Client: The target is a periplasmic protein from Neisseria, or possibly one domain of it.

Target sequence: MPVNQKATAAQQSRTRQPPQDKTMKKLILTLCLTAAAATSAAASDEGRIAALEARIADLEYRIAALEARIADLEYRIAVLERNGNTAYRPNRSVYVCSITPFQKTFEAADNNEGLARSKVRRACNAETSAMFCEDRDIRCKRFD

Starting minibinder: PSEEERQRLRRILLIVLLLLAEELKKKTDPKYHAEIEKHKSVVREKLEGPEISEEEAEELLDAFIKMVKMIGVTEEEFEEIAEEVKKKL

Computed backbone of the complex, before any changes:
């Protein structure tokens, strides 16, 4: 098939480029529209497709906004943790916790095991989702 | 759109996610199959239930997208997976 005025994206797809979230969502939307047409007595074709596309776009916008808010809150928490109360080490023990979903290790350390687990869970949730970041899969070791 | 139509669309999304996950499994290293099966299991559980909230559908879609990225599937590979699923519809 001929490649047209979108050569940049098409050229990138011929290499080792990871898919963009928007591209994946658009393909998934296309499949959903195809499935909906197959299952409905679906006469009202283009209007219904346009409505579904508008709904998907709105959901994508709302997801992006929520992700920005989460990142801002995490930044603010990190600043609070670095500021006034992190200047000393009264406890020599260190807990190192980890989880390895998709063969990728998320690791964190803290003098408090609960905090180390929480840090790992947050790092895991930032890259994956809660179903892959369950507390029962987090493993911790103490180092003195 | 009516609540009934919103439920129908959410169910279609979850069905598409199951088809995509099965095709993804065929094209990826077995070391990722446990995670793929976990996503499929959660999606099946929601399909068997009476209602699917908008939040639940969004979470499962987001989890799927993140799973594809964590596995390291290329854009070309994902397009092939989507095309295979399209043939099954």
């Amino acid at each position: 098939m001929p490649v047209n005025q979108k050569a940049t994206a098409a050229q990138q797809s011929r290499t080792r480029q990871p898919p963009q979230d928007k591209t994946m969502k658009k393909l998934i939307l296309t499949l959903c529209l195809t499935a909906a047409a197959a299952t409905s007595a679906a006469a009202s074709d283009e209007g219904r497709i346009a409505a579904l596309e508008a709904r998907i776009a709105d959901l994508e916008y709302r997801i992006a906004a929520l992700e920005a808010r989460i990142a801002d809150l995490e930044y603010r928490i990190a600043v609070l943790e670095r500021n006034g109360n992190t200047a000393y080490r009264p406890n020599r023990s260190v807990y190192v916790c980890s989880i390895t979903p998709f063969q990728k290790t998320f690791e964190a350390a803290d003098n408090n095991e609960g905090l180390a687990r929480s840090k790992v869970r947050r790092a895991c949730n930032a890259e994956t989702s809660a179903m892959f970041c369950e507390d029962r899969d987090i493993r911790c070791k103490r180092f003195d | 759109p009516s609540e009934e139509e919103r439920q129908r669309l959410r169910r279609i999304l979850l069905i598409v996610l199951l088809l995509l996950a099965e095709e993804l499994k065929k094209k990826t290293d077995p070391k990722y199959h446990a995670e793929i099966e976990k996503h499929k299991s959660v999606v099946r559980e929601k399909l068997e239930g009476p209602e699917i909230s908008e939040e639940e559908a969004e979470e499962l879609l987001d989890a799927f997208i993140k799973m594809v990225k964590m596995i390291g599937v290329t854009e070309e590979e994902f397009e092939e997976i989507a095309e295979e699923v399209k043939k099954k519809l």

Consultant: All structures and binding effects here are computed, not measured, and may be mistaken.

Client: The first mutant is H39F/E54W/T74S. Binder H39 touches target M131, E54 forms a salt bridge with target R55, and T74 meets target R16. Does it bind more or less avidly?

Consultant: More avidly, the prediction suggests, so it becomes the parent sequence. F39 and S74 keep those partners, while W54 lies against target R55 and L59. The larger aromatics may bury more surface, though no substitution can be credited alone.

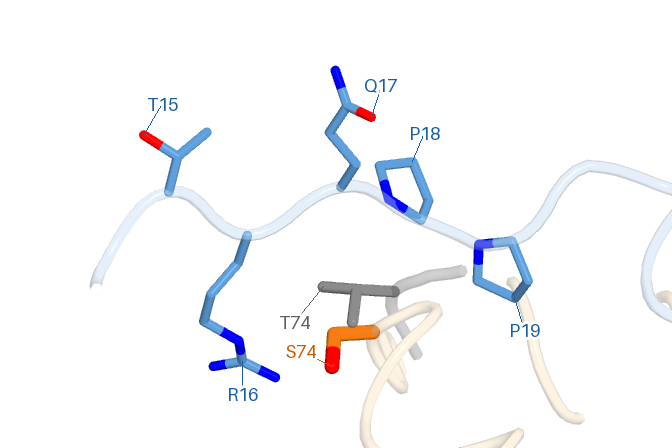
T74S near target R16, with old side chains gray, new ones orange and target residues blue. Here and below, any dashes link polar atoms that lie close in one sampled model; the text follows the consensus of the predictions, so the two can differ.

Client: In E35S/F78Q, binder E35 hydrogen-bonds to the target's F102 backbone, and F78 rests on target M24, L27 and I28. Does this mutant hold on more tightly?

Consultant: Seemingly not; its predicted grip loosens greatly. No reliable bound arrangement emerges. Serine may be too short for the hydrogen bond, and glutamine too polar for that hydrophobic patch.

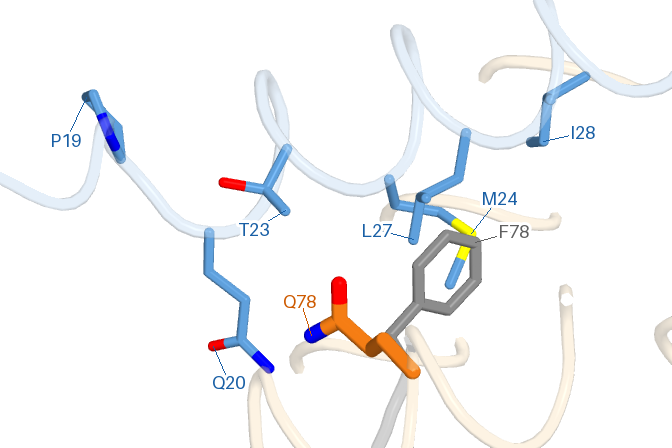
F78Q beside target M24, L27 and I28.

Client: With A63R/E75Q/E79S, binder A63 grazes target S129 and M131, E75 bonds backbone to backbone with target Q17, and E79 brushes target L27. Stronger or weaker than the parent sequence?

Consultant: Weaker, as modelled. Q75 keeps the backbone bond, but R63 finds no lasting partner. Binder E35 loses its hydrogen bond and K38 its salt bridge to target E134, so arginine may unsettle that area.

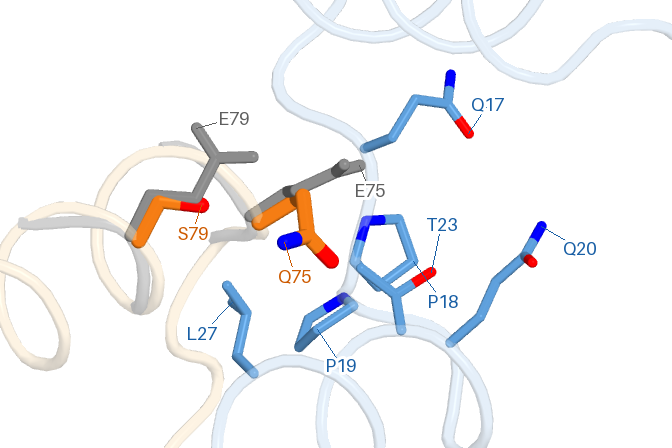
E75Q/E79S near target Q17, P19 and L27, with the old binder overlaid on the new pose.

Client: What does K38L/V73D do to binding? Binder K38 lies on target M131 and F132 and pairs with E134; V73 skims target P18 and P19.

Consultant: Predicted binding becomes much weaker, and the binder sits differently. L38 retains only target F132, and D73 makes no stable contact. Leucine cannot form the salt bridge, which may contribute.

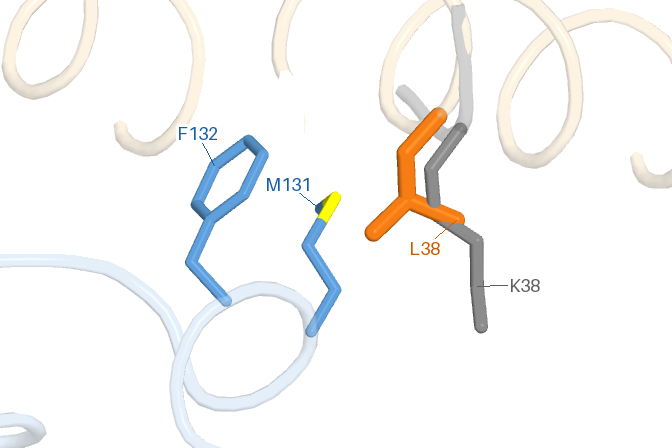
K38L by target M131 and F132, with the old binder overlaid on the new pose.

Client: In E58A/L89M, binder E58 just reaches target L59, and the terminal L89 covers target L31, T34 and A35. More or less avid?

Consultant: More avid, by the computation, and both substitutions enter the parent sequence. The contacts are unchanged and offer no explanation. Flexible methionine might fit better, or shedding the glutamate might help.

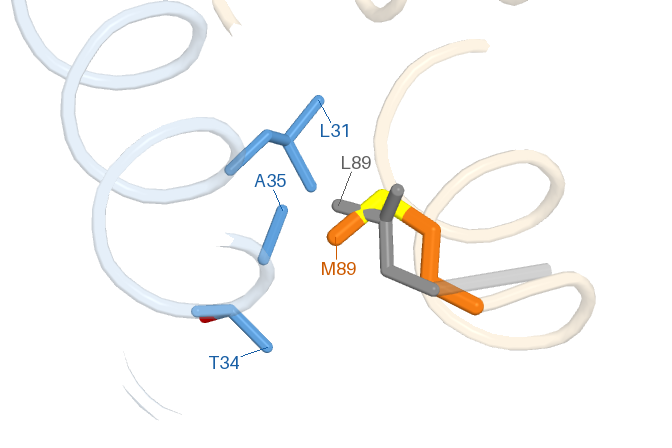
L89M against target L31, T34 and A35.

Client: For R6E/K31I, binder R6 has no regular partner, and K31 leans on target Q103. Is the hold tighter?

Consultant: Seemingly yes, in the prediction, making this the parent sequence. E6 gains a salt bridge with target R55, while I31 stays on target Q103. Complementary charge is a plausible reason, though isoleucine may contribute.

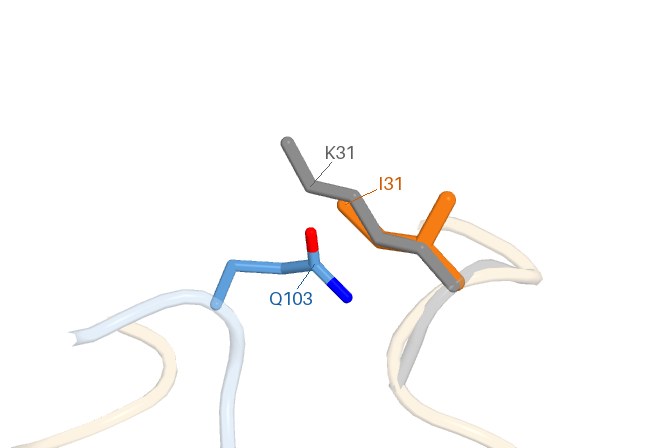
K31I beside target Q103.

Client: Next is L20V/K38D/E55Y. Binder L20 contacts target I28 and L31, K38 pairs with target E134, and E55 with target R62. Stronger or weaker?

Consultant: Far weaker, as predicted. V20 only grazes target L31, D38 loses its salt bridge, and Y55 trades its own for contact with target I63. Shortening a hydrophobic side chain and removing both charge pairs probably add up.

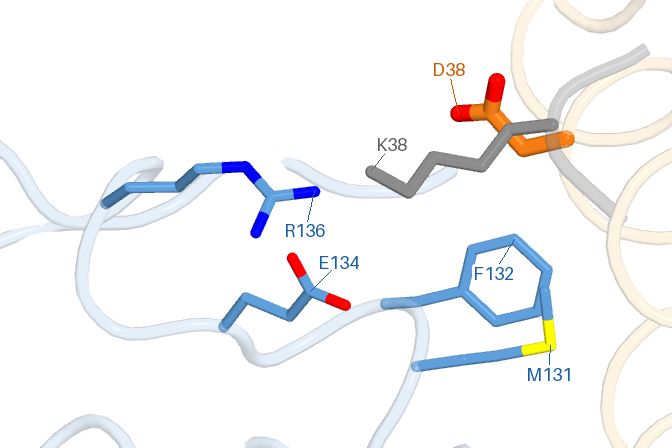
K38D near target M131, F132, E134 and R136.

Client: What follows from E6R/L60A? Binder E6 pairs with target R55, and L60 lightly touches target M131.

Consultant: Modelled binding weakens. R6 now places a positive charge near target R55, and A60 loses contact. That supports an acid at binder position 6, although trimming L60 could also cost something.

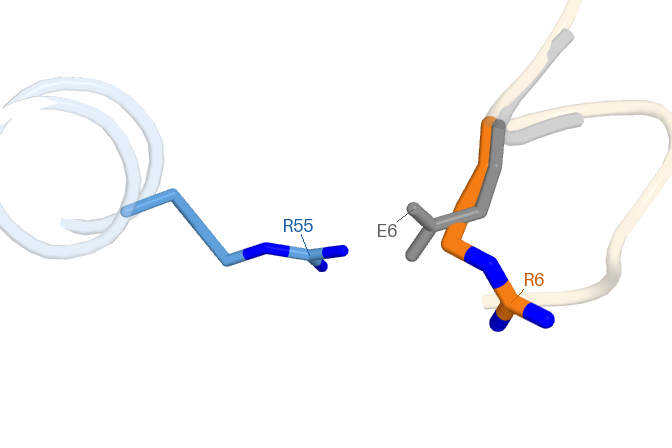
E6R beside target R55.

Client: In H33Y/A34P, neither original binder residue consistently touches the target. More or less avid?

Consultant: Apparently neither; predicted binding looks unchanged, and the parent sequence stays. The new residues also miss the target. Proline often disrupts helices, but seems tolerated here.

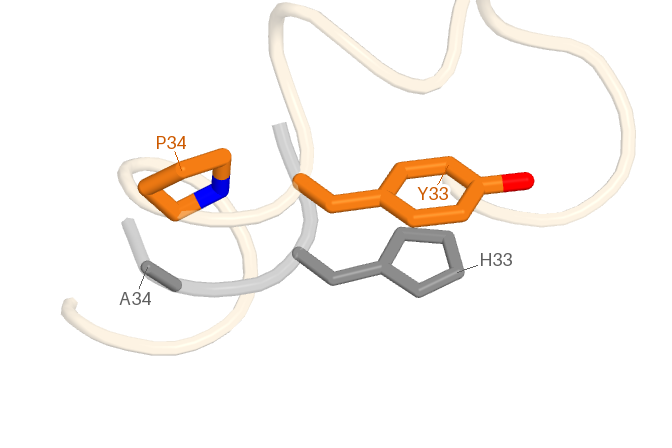
H33Y/A34P, with no target residue near enough to draw.

Client: Consider L61F/A63R/E79S. Binder L61 sits against target I28 and I56, A63 grazes target S129 and M131, and E79 brushes target L27. Does it grip more tightly?

Consultant: Seemingly not; the computed grip is far looser. F61 exchanges target I56 for K25, R63 presses on target S129 and M131, and binder E55 loses its salt bridge. The added bulk may push the helix out of place.

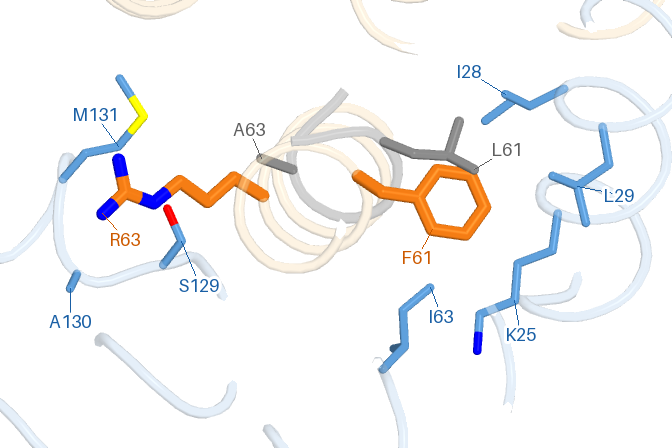
L61F/A63R among target K25, I28, S129 and M131.

Client: H33Y/K46H changes binder residues with no persistent target contact. Stronger or weaker?

Consultant: Neither; it is predicted to be about on par with the parent sequence, which stands. Both positions remain off the interface, probably explaining the tolerance, though binder M70 loses touch with target F106.

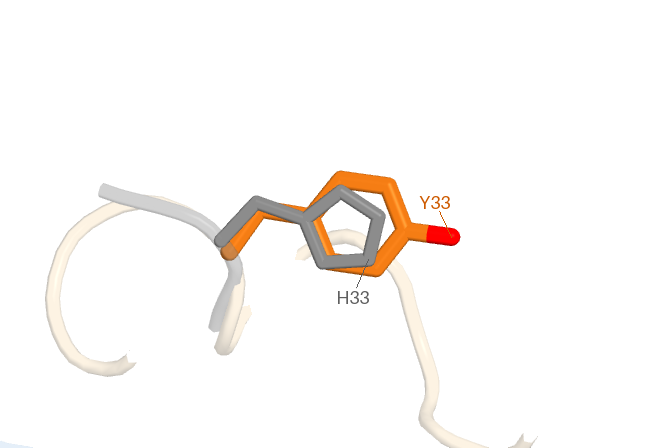
H33Y, with no target residue within drawing range.

Client: How does A58E/M89L affect binding? Binder A58 skims target L59, and M89 covers target L31, T34 and A35.

Consultant: Predicted binding weakens with this reversal. L89 keeps the same partners. E58 reaches target I56 and L59 but also approaches target E60, so repulsion may be responsible, though the two substitutions remain unseparated.

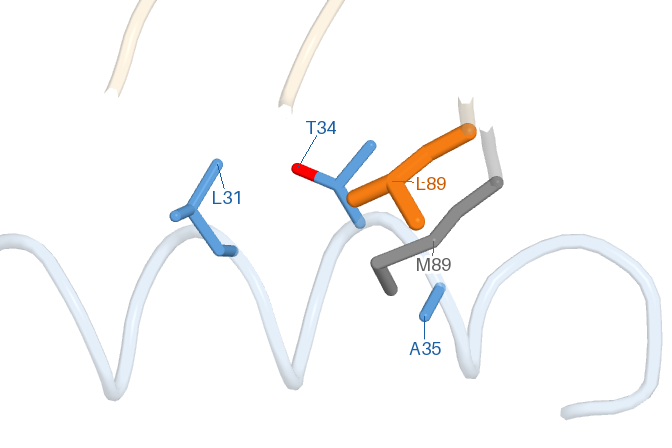
M89L against target L31, T34 and A35.

Client: In Y32V/M70Q/V73L, binder Y32 touches target F102 and Q103, M70 nestles among target F102, K104, F106, E127 and T128, and V73 has no regular partner. More or less avid?

Consultant: Much less avid, the model suggests. V32 and Q70 keep only target F102, and L73 merely grazes target P18 and P19. A smaller residue and a more polar one probably fill this aromatic region poorly.

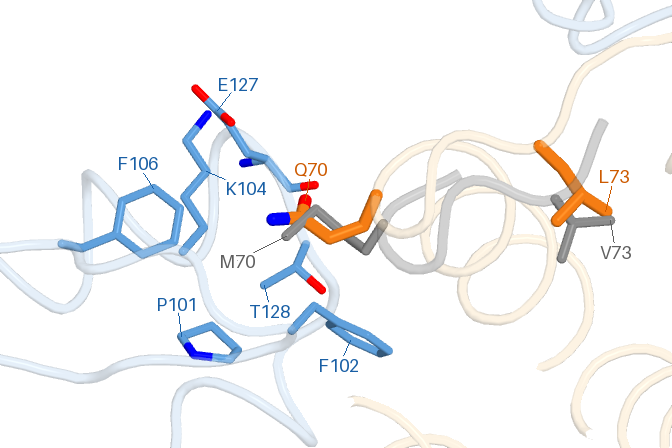
M70Q/V73L, with target F102, K104, F106, E127 and T128.

Client: With R8Q/E35D, binder R8 hydrogen-bonds to target T39 and the A36 backbone, while E35 bonds to the target's F102 backbone and touches F132. Is the hold tighter?

Consultant: Seemingly not; it loosens in the prediction. Q8 keeps only target T39, and D35 retains its hydrogen bond but loses target F132. Both are shorter, so reach may matter.

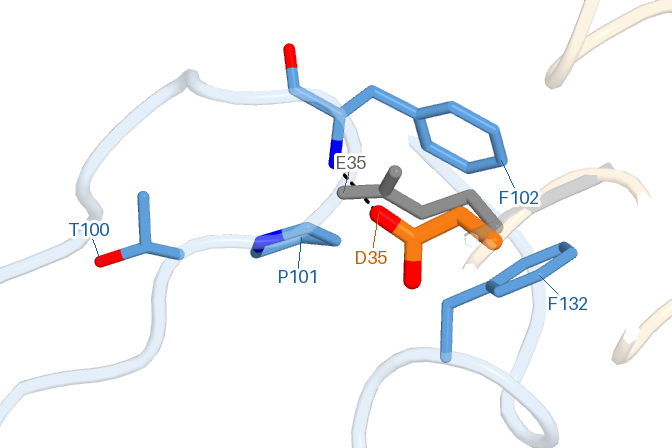
E35D near target F102 and F132.

Client: For L60R/A63I/K86M, binder L60 and A63 both skim target M131, and K86 rests on target L31. Stronger or weaker?

Consultant: Much weaker, as computed. I63 packs against target S129, M131 and F132, and M86 adds target T34, but binder E55 loses target R62 and M89 loses target A35. Every mutant enlarging A63 fares worse, hinting at crowding, though always alongside other substitutions.

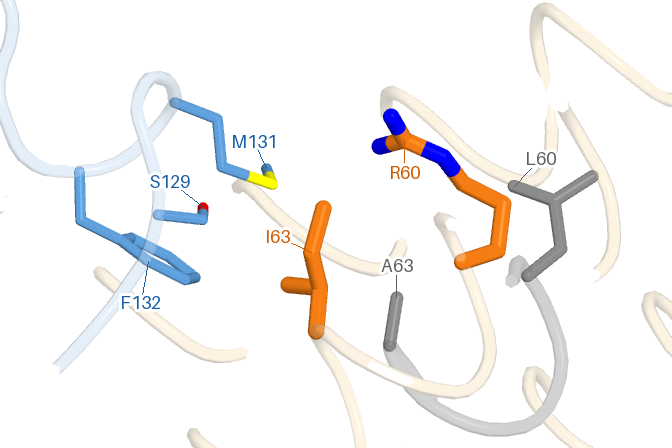
A63I/L60R by target S129, M131 and F132.

Client: What is the consequence of W54Y/F78Y? Binder W54 lies on target R55, and F78 on target M24, L27 and I28.

Consultant: Binding is predicted to weaken. Y54 gains contacts, including a hydrogen bond to target D58. Y78 bonds to the target's M24 backbone but leaves I28. New hydrogen bonds may not repay the cost of burying hydroxyls and losing that packing.

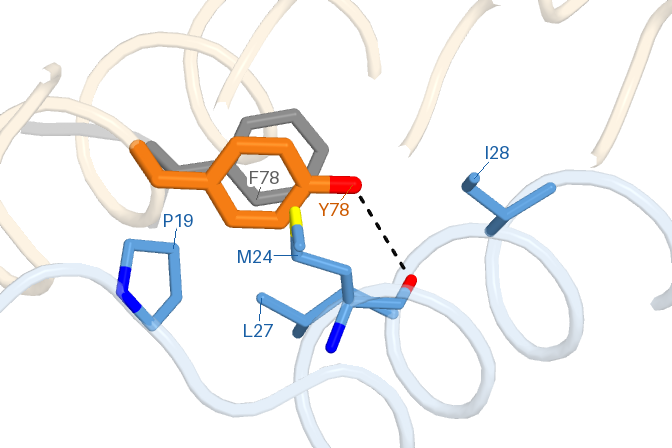
F78Y among target P19, M24, L27 and I28.

Client: Which design is best overall?

Consultant: The parent sequence carrying R6E/K31I/H39F/E54W/E58A/T74S/L89M, predicted to bind far better than the starting design.

Final sequence: PSEEEEQRLRRILLIVLLLLAEELKKKTDPIYHAEIEKFKSVVREKLEGPEISWEEAAELLDAFIKMVKMIGVSEEEFEEIAEEVKKKM

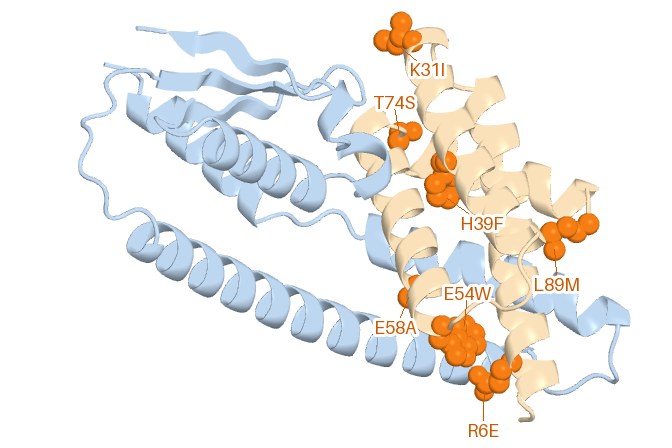
The final complex, with the target pale blue, the binder pale orange and substituted side chains as orange spheres.

Client: What does this target want from a binder?

Consultant: The predictions favor hydrophobic cover for the target helix bearing M24, L27, I28 and L31, supplied by binder L20, L61, F78 and M89. Around target F102, M131 and F132, they favor aromatic Y32 and F39, a long nonpolar M70, and E35 reaching the backbone.

They also favor complementary charges: binder E6 with target R55, E55 with R62, K38 with E134, and K69 with D21. Binder R8 supplies hydrogen bonds, and W54 a broad ring against target R55.

They disfavor bulk at binder position 63, polar groups at 70 and 78, a positive charge at 6 and an acid at 58, while 33, 34 and 46 appear permissive. Because substitutions always come in groups, each single-position preference remains an inference.